# Nanobody variants against a nuclear transport factor 2 family protein

A tryptophan on a β-strand marks this binding site, among aromatic and aliphatic side chains from the neighbouring strands, helices and loops. It belongs to the target, a nuclear transport factor 2 family protein from Gammaproteobacteria. All structures and binding effects here come from computation rather than experiment.

Target sequence: MDESHCRHLIEHYLQAYNRFDIDAMLAVLAHNVRFENHSGGQLTMVTEGIDAFGELARQSAPLFREREQRLLELIFKDGVVLASIGWRGVFAQDIPDGPGAGTELALQGHSEFAFEDGRIVRIVDRS

Starting nanobody: EVQLLESGGGEVQPGGSLRLSCAASGFTFSSYKMSWYRQAPGKQREWVSTIYPSGSTYYAESVKGRFTISRDNAKNTLYLQMSSLRAEDTAVYYCAKPLVGVLLPGGSDYNYWGQGTLVTVKP

The two are predicted to dock like this:
């Protein structure tokens, strides 16, 4: 799959995320998609399959009244795409021992994307 | 709705043992790392132990060798086996599930918390 197609799928996915459109996020994912979150070099969360990913996405969206993954850079290497992400969000609710509702949080992170049969088959978020 | 319900706390003599449980619901339990924290009176909440989806476990230095974290994914339950308890272990113990995932590709230190269970080790 060429770089233009990979970029299109990633941009579609991020744009859907930014507008809280879970169905649109899922539309570019393989049925067997694997999602991983790594923090400090440790696998902190994993889902297998589009149903588990969709459940995560639907449970997670209401935590924020605003959210954005802003694409900063893409690096294409051996069929994998490495994305640098500027993330921002505004909490919809008070987080115990954390920010109150309406607080803005900004983070930087990285996402790896792998592709199979014209769809995203793996997402690895690292921070 | 994420729910975390801790139990198993109580009074114990120094050198004694307790087993804490955390019943989890409202999320796919096996997908997440799970942690124990504790808060002594007048102090900040502190990290105790974490178990990752891989099965790997980590402990604060103050509890290494005395505490064992485990999970039963079939029962959606997190455990903390505590032994050789000391007065310094007196605290409210909390189960924690992180907010991380597809929402925060940069990660987050924030958690959902249970109500806590009190452990009192007599002086």

Residues are numbered sequentially along each chain, not by an antibody scheme. Every mutation is in the nanobody, and each mutant is compared with the reference, the best design up to that point.

## 1. Positions 53 and 102

Changing proline 53 to isoleucine in CDR2 and valine 102 to proline in CDR3 is predicted to strengthen binding greatly. Ile53 keeps contact with target Val46 and exchanges Thr44 for the hydrophobic Leu43 and Met45. Pro102 leaves target Phe35 but stays against Phe53, Leu56 and Ala57, adding a backbone hydrogen bond to Tyr17. Next door, nanobody Leu103 gains one to target Asp125.

Proline may stiffen the loop in a useful shape, though either mutation could supply the gain. This mutant becomes the reference.

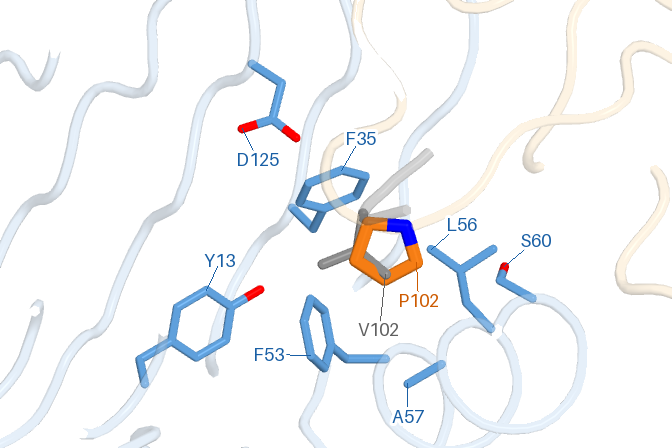
Valine 102 to proline, with the old side chain in gray, the new in orange, and target residues including Phe53, Leu56 and Ala57 in blue. Each close-up shows one of several predicted models, with close polar atoms joined by dashes; the text follows the consensus of the predictions, so the two can differ.

## 2. Positions 53 and 102

Isoleucine 53 to methionine with proline 102 to serine is predicted to weaken binding sharply. Met53 still lies along the same target strand, but Ser102 only grazes the target, and nanobody Leu103 loses its backbone hydrogen bond to target Trp87. A small, polar serine is probably a poor match for the hydrophobic helix face that proline covers.

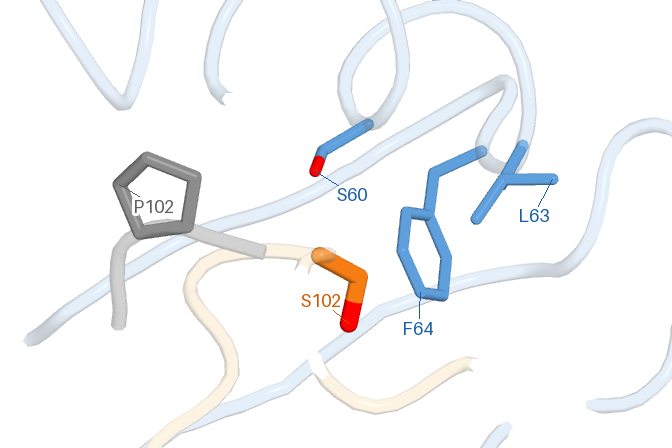
Proline 102 to serine near target Ser60, Leu63 and Phe64, with the old binder overlaid on the new pose.

## 3. Positions 99 and 111

Two CDR3 mutations, leucine 99 to glycine and asparagine 111 to tyrosine, are predicted to weaken binding severely. In the reference, Leu99 rests against target Leu63 and Ile95, while Asn111 just brushes target Pro96. The mutant cannot be placed reliably, so its contacts are unknown. Glycine may both remove hydrophobic contact and loosen the loop.

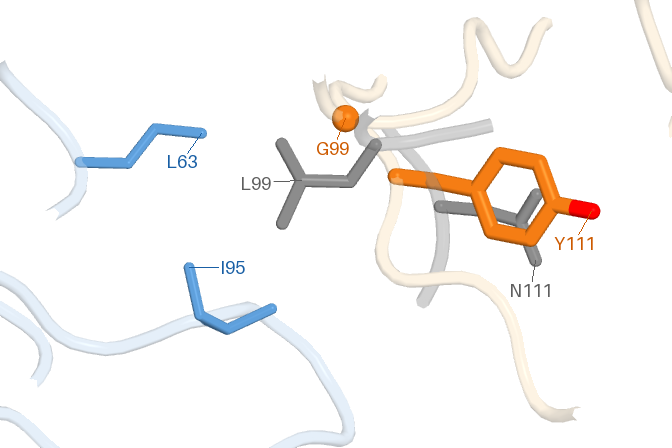
Leucine 99 to glycine and asparagine 111 to tyrosine, with target Leu63 and Ile95.

## 4. Positions 31 and 108

With serine 31 to valine in CDR1 and serine 108 to valine in CDR3, predicted binding weakens greatly. Ser31 hydrogen-bonds to the backbone of target Val46 through both its own backbone and its hydroxyl, whereas Ser108 only skims target Ser39 and Thr44. Valine has no hydroxyl, but without a dependable pose for the mutant the cause stays open.

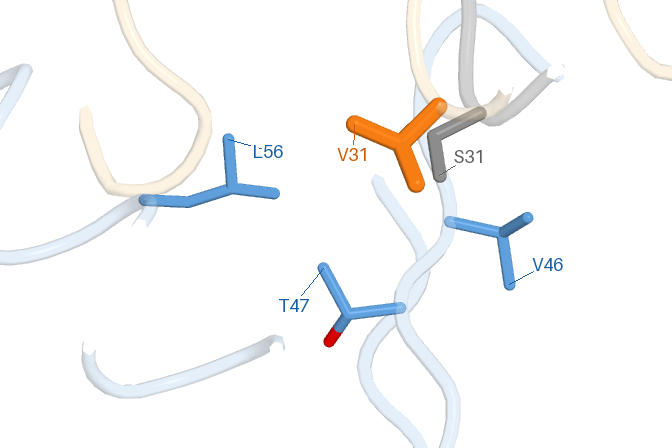
Serine 31 to valine, with target Val46, Thr47 and Leu56.

## 5. Positions 33 and 112

Lysine 33 to arginine in CDR1, paired with tyrosine 112 to threonine in CDR3, is predicted to weaken binding. Arg33 preserves the backbone hydrogen bond and packing with target Thr44, and Thr112 loses only a faint contact with target Leu63. These small differences do not explain the result.

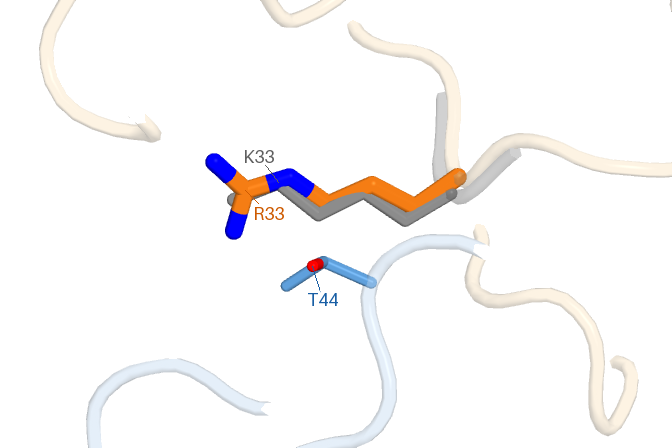
Lysine 33 to arginine beside target Thr44.

## 6. Positions 103 and 112

Mutating leucine 103 to phenylalanine and tyrosine 112 to phenylalanine, both in CDR3, is predicted to strengthen binding. Like leucine, Phe103 touches target Gln69, Ile85 and Asp125, but it also lies against Trp87, Gly109 and His110. Its backbone hydrogen bond to Trp87 is lost, as is the contact between nanobody Val100 and target Asn37.

Phe112 makes no lasting contact, so fuller coverage of the target's sheet by the ring at 103 is the likelier explanation. Both mutations pass into the reference.

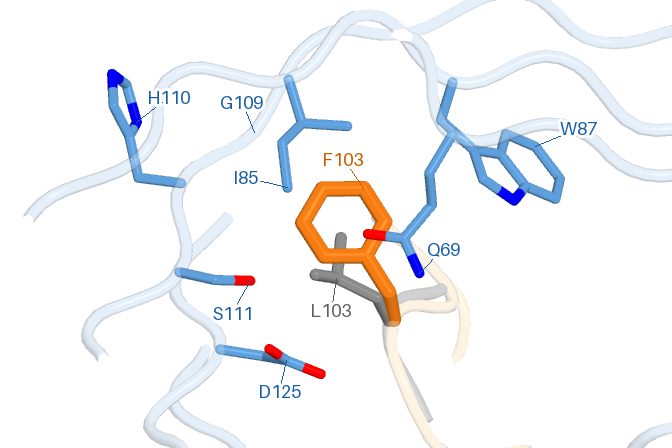
Leucine 103 to phenylalanine among target Gln69, Ile85, Trp87, His110 and Asp125.

## 7. Positions 33 and 103

Together, lysine 33 to glutamate and phenylalanine 103 to tyrosine are predicted to weaken binding greatly. No trustworthy pose emerges. Glutamate reverses the charge beside target Thr44, and tyrosine adds a hydroxyl to a ring already closely surrounded by target residues. Either could be responsible.

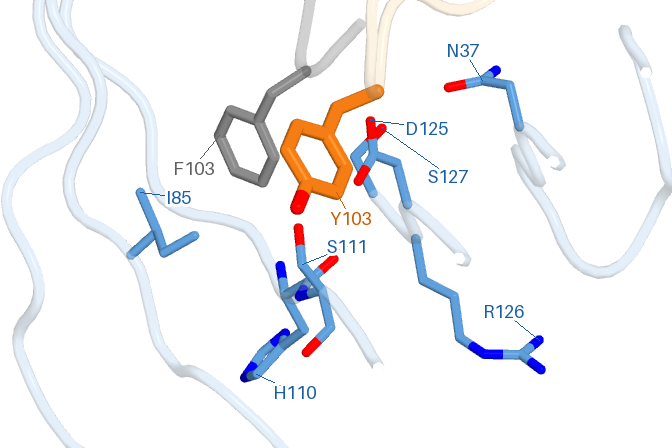
Phenylalanine 103 to tyrosine near target Ile85, Ser111 and Asp125, with the mutant overlaid on the earlier design's pose.

## 8. Positions 102 and 111

Proline 102 to tryptophan with asparagine 111 to tryptophan is predicted to weaken binding substantially. Trp102 retains the helix contacts, reaches target Tyr17, Met25 and Phe35, and hydrogen-bonds to Tyr13. Trp111 hardly meets target Pro96. Nanobody Phe103 gains a backbone hydrogen bond to target Asn37, while nanobody Leu104 loses target Trp87.

The added contacts do not account for the loss. The bulky indole at 102, or the missing proline constraint, may distort the loop.

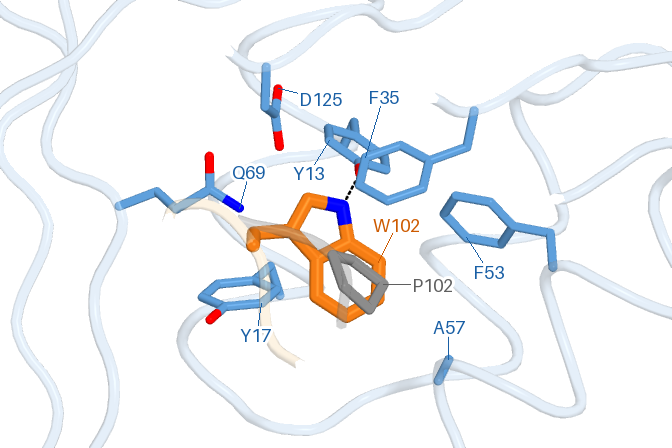
Proline 102 to tryptophan among target Tyr13, Tyr17, Phe35 and Phe53.

## 9. Positions 32 and 110

After tyrosine 32 to arginine in CDR1 and tyrosine 110 to alanine in CDR3, predicted binding is far weaker. In the reference, Tyr32 leans on target Met45, and Tyr110 covers the target loop at Ile95, Gly98 and Pro99. The mutant's placement is uncertain, but taking aromatic rings from these nonpolar patches is a plausible cause.

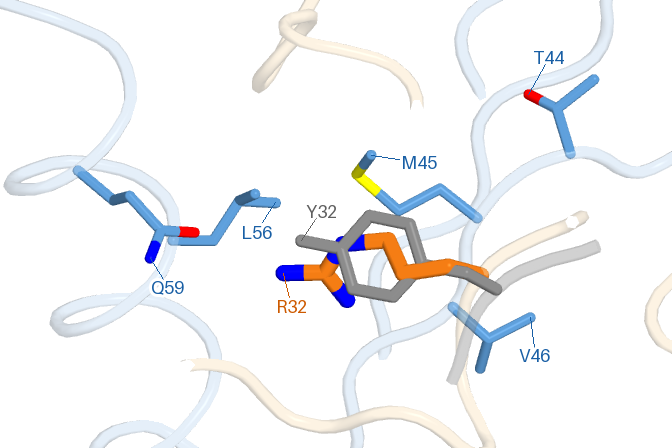
Tyrosine 32 to arginine, with target Thr44, Met45 and Val46.

## 10. Positions 33 and 105

The combination of lysine 33 to histidine and, in CDR3, proline 105 to tryptophan is predicted to weaken binding severely. Lys33 sits against target Thr44 in the reference, and Pro105 against target Trp87 and Leu107. The mutant has no reliable pose to compare. Tryptophan may be too large for proline's space, though histidine could also contribute.

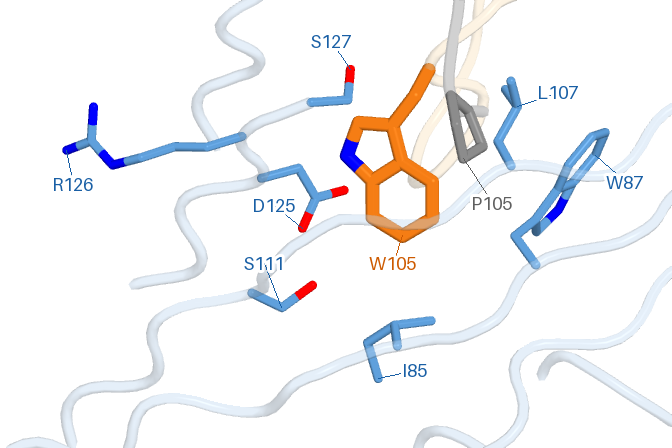
Proline 105 to tryptophan, with target Trp87, Leu107 and Asp125.

## 11. Positions 31 and 104

Serine 31 to tyrosine, along with leucine 104 to tryptophan in CDR3, is predicted to strengthen binding greatly. Tyr31 keeps the backbone pairing with target Val46 and extends along Thr47 and Glu48, its hydroxyl bonding to the Glu48 backbone where serine's bonded to Val46. Trp104 holds target Phe64 and Trp87 and adds Leu63 and Phe91, a largely aromatic cluster that seems well suited to an indole.

Nanobody Phe103 also picks up target Ser111, while nanobody Leu99 loses target Ile95. The two mutations' contributions cannot be separated, and this mutant is now the reference.

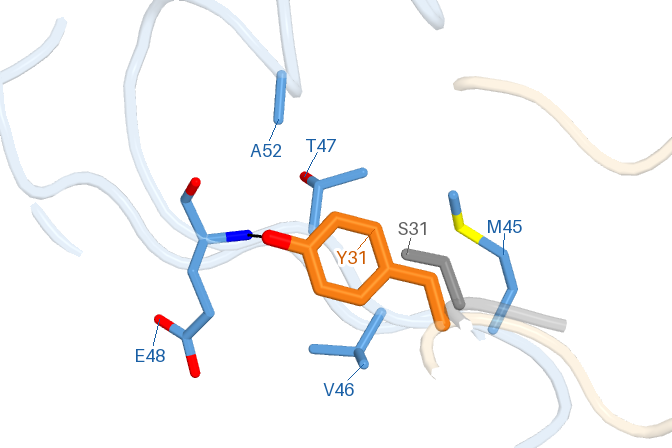
Serine 31 to tyrosine along target Val46, Thr47 and Glu48.

## 12. Positions 31 and 100

Changing tyrosine 31 to valine and, in CDR3, valine 100 to asparagine is predicted to weaken binding sharply. Val31 still pairs with target Val46 but no longer reaches Glu48. Asn100 keeps target Met45 and loses Asn37. Shorter reach at 31 and a polar amide beside methionine may both cost something. New contacts from nanobody Thr28 and Leu99 apparently do not compensate.

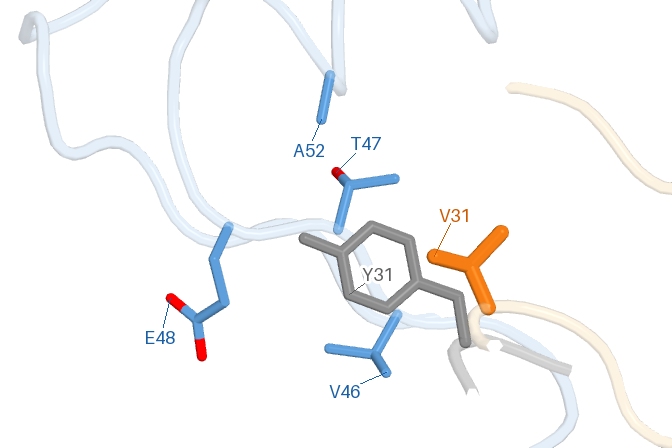
Tyrosine 31 to valine beside target Val46, Thr47 and Glu48.

## 13. Positions 33 and 52

With lysine 33 to isoleucine and, in CDR2, tyrosine 52 to leucine, binding is predicted to weaken greatly. Both residues leave the target strand for a helix: Ile33 trades target Thr44 for Leu56 and Gln59, and Leu52 trades target Gln42 for Ala52 and Glu55. Nanobody Tyr31 and Tyr58 also lose hydrogen bonds to that strand, suggesting that the whole binder shifts.

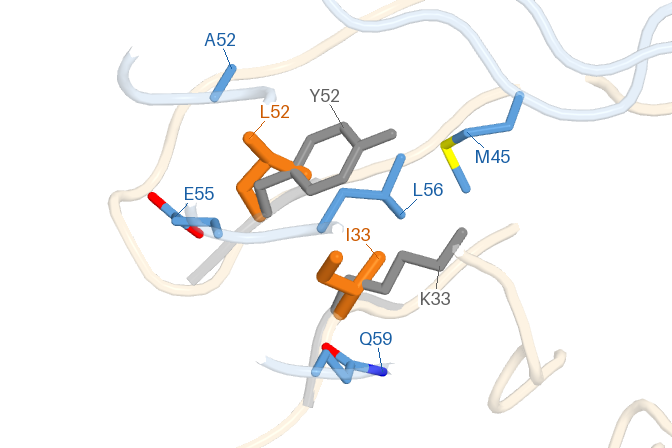
Lysine 33 to isoleucine and tyrosine 52 to leucine near target Ala52, Glu55, Leu56 and Gln59, with the old binder overlaid on the new pose.

## 14. Positions 100 and 103

Valine 100 to isoleucine plus phenylalanine 103 to leucine is predicted to weaken binding substantially. Ile100 gives up target Asn37 and Met45 for a glancing contact with Leu56. Leu103 loses the target's sheet and holds only Tyr17. Leucine reaches that sheet in earlier designs, so the larger side chain at 100 may help displace the loop.

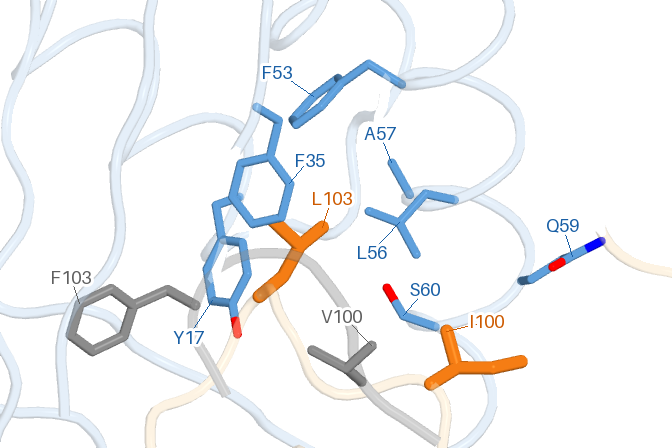
Valine 100 to isoleucine and phenylalanine 103 to leucine, with target Tyr17, Phe53 and Leu56.

## 15. Positions 52 and 53

In CDR2, tyrosine 52 to threonine and isoleucine 53 to arginine are predicted to weaken binding severely. Thr52 loses target Gln42, and Arg53 exchanges target Leu43 and Met45 for Val46. Nanobody Tyr31 loses its backbone pairing with the strand, while nanobody Gly26 and Thr28 gain hydrogen bonds to a target helix. Removing a ring and placing a charge on a hydrophobic patch may tip the binder off the strand.

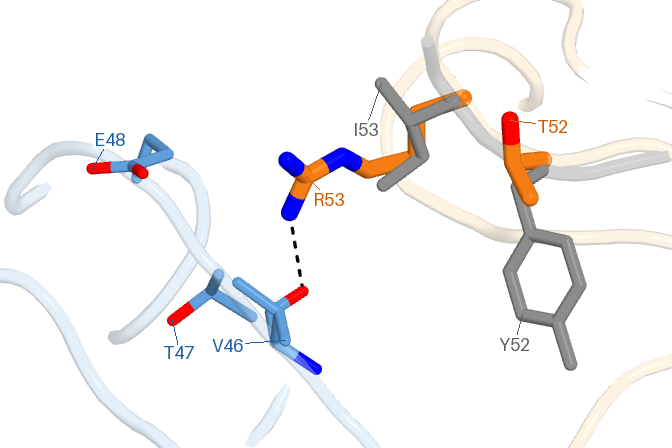
Tyrosine 52 to threonine and isoleucine 53 to arginine near target Val46, Thr47 and Glu48, with the old binder overlaid on the new pose.

## The resulting design

Mutant 11 ranks best overall and is predicted to bind far more strongly than the start, with a confidently modelled interface. It carries Tyr31, Ile53, Pro102, Phe103, Trp104 and Phe112, accumulated from mutants 1, 6 and 11.

Final sequence: EVQLLESGGGEVQPGGSLRLSCAASGFTFSYYKMSWYRQAPGKQREWVSTIYISGSTYYAESVKGRFTISRDNAKNTLYLQMSSLRAEDTAVYYCAKPLVGPFWPGGSDYNFWGQGTLVTVKP

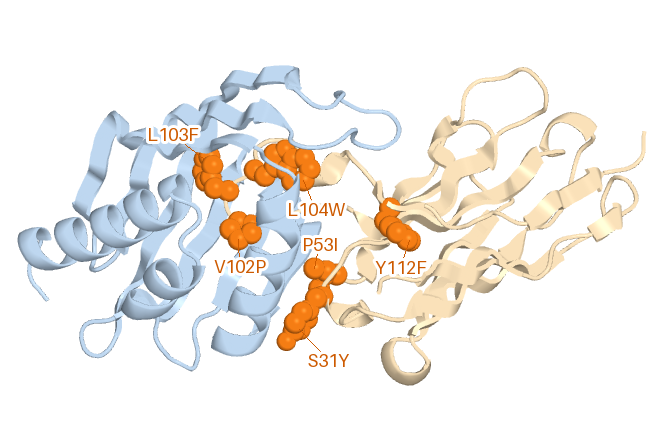
The whole final complex, with the target pale blue, the nanobody pale orange, and side chains that differ from the start as orange spheres.

## What this target wants from a binder

The predictions favor a hydrophobic CDR3 fitted around target Trp87. Nanobody Phe103 covers the sheet while its backbone bonds to target Tyr17, Trp87 and Asp125, and nanobody Trp104 joins the aromatic cluster. Compact residues (Val100, Pro102 and Pro105) flank these rings, and Tyr110 covers the target loop.

They also favor a close fit to the target strand from Gln42 to Glu48. On the nanobody, Tyr31 and Lys33 pair with its backbone, Tyr32 and Ile53 cover its nonpolar side chains, and Tyr52 and Tyr58 meet its glutamine. In the framework, Arg45 forms a salt bridge with target Asp97.

Because the mutations come in pairs, cautions about single positions remain inferences. The predictions disfavor replacing Lys33, stripping the rings from 32, 52 or 110, and putting tryptophan at 102 or 105. They also argue against valine at 31, glycine at 99, isoleucine at 100, and added polarity at 53, 100, 102 or 103. Large rings are favored where they extend existing contacts and leave the backbone pairing with the target strand in place.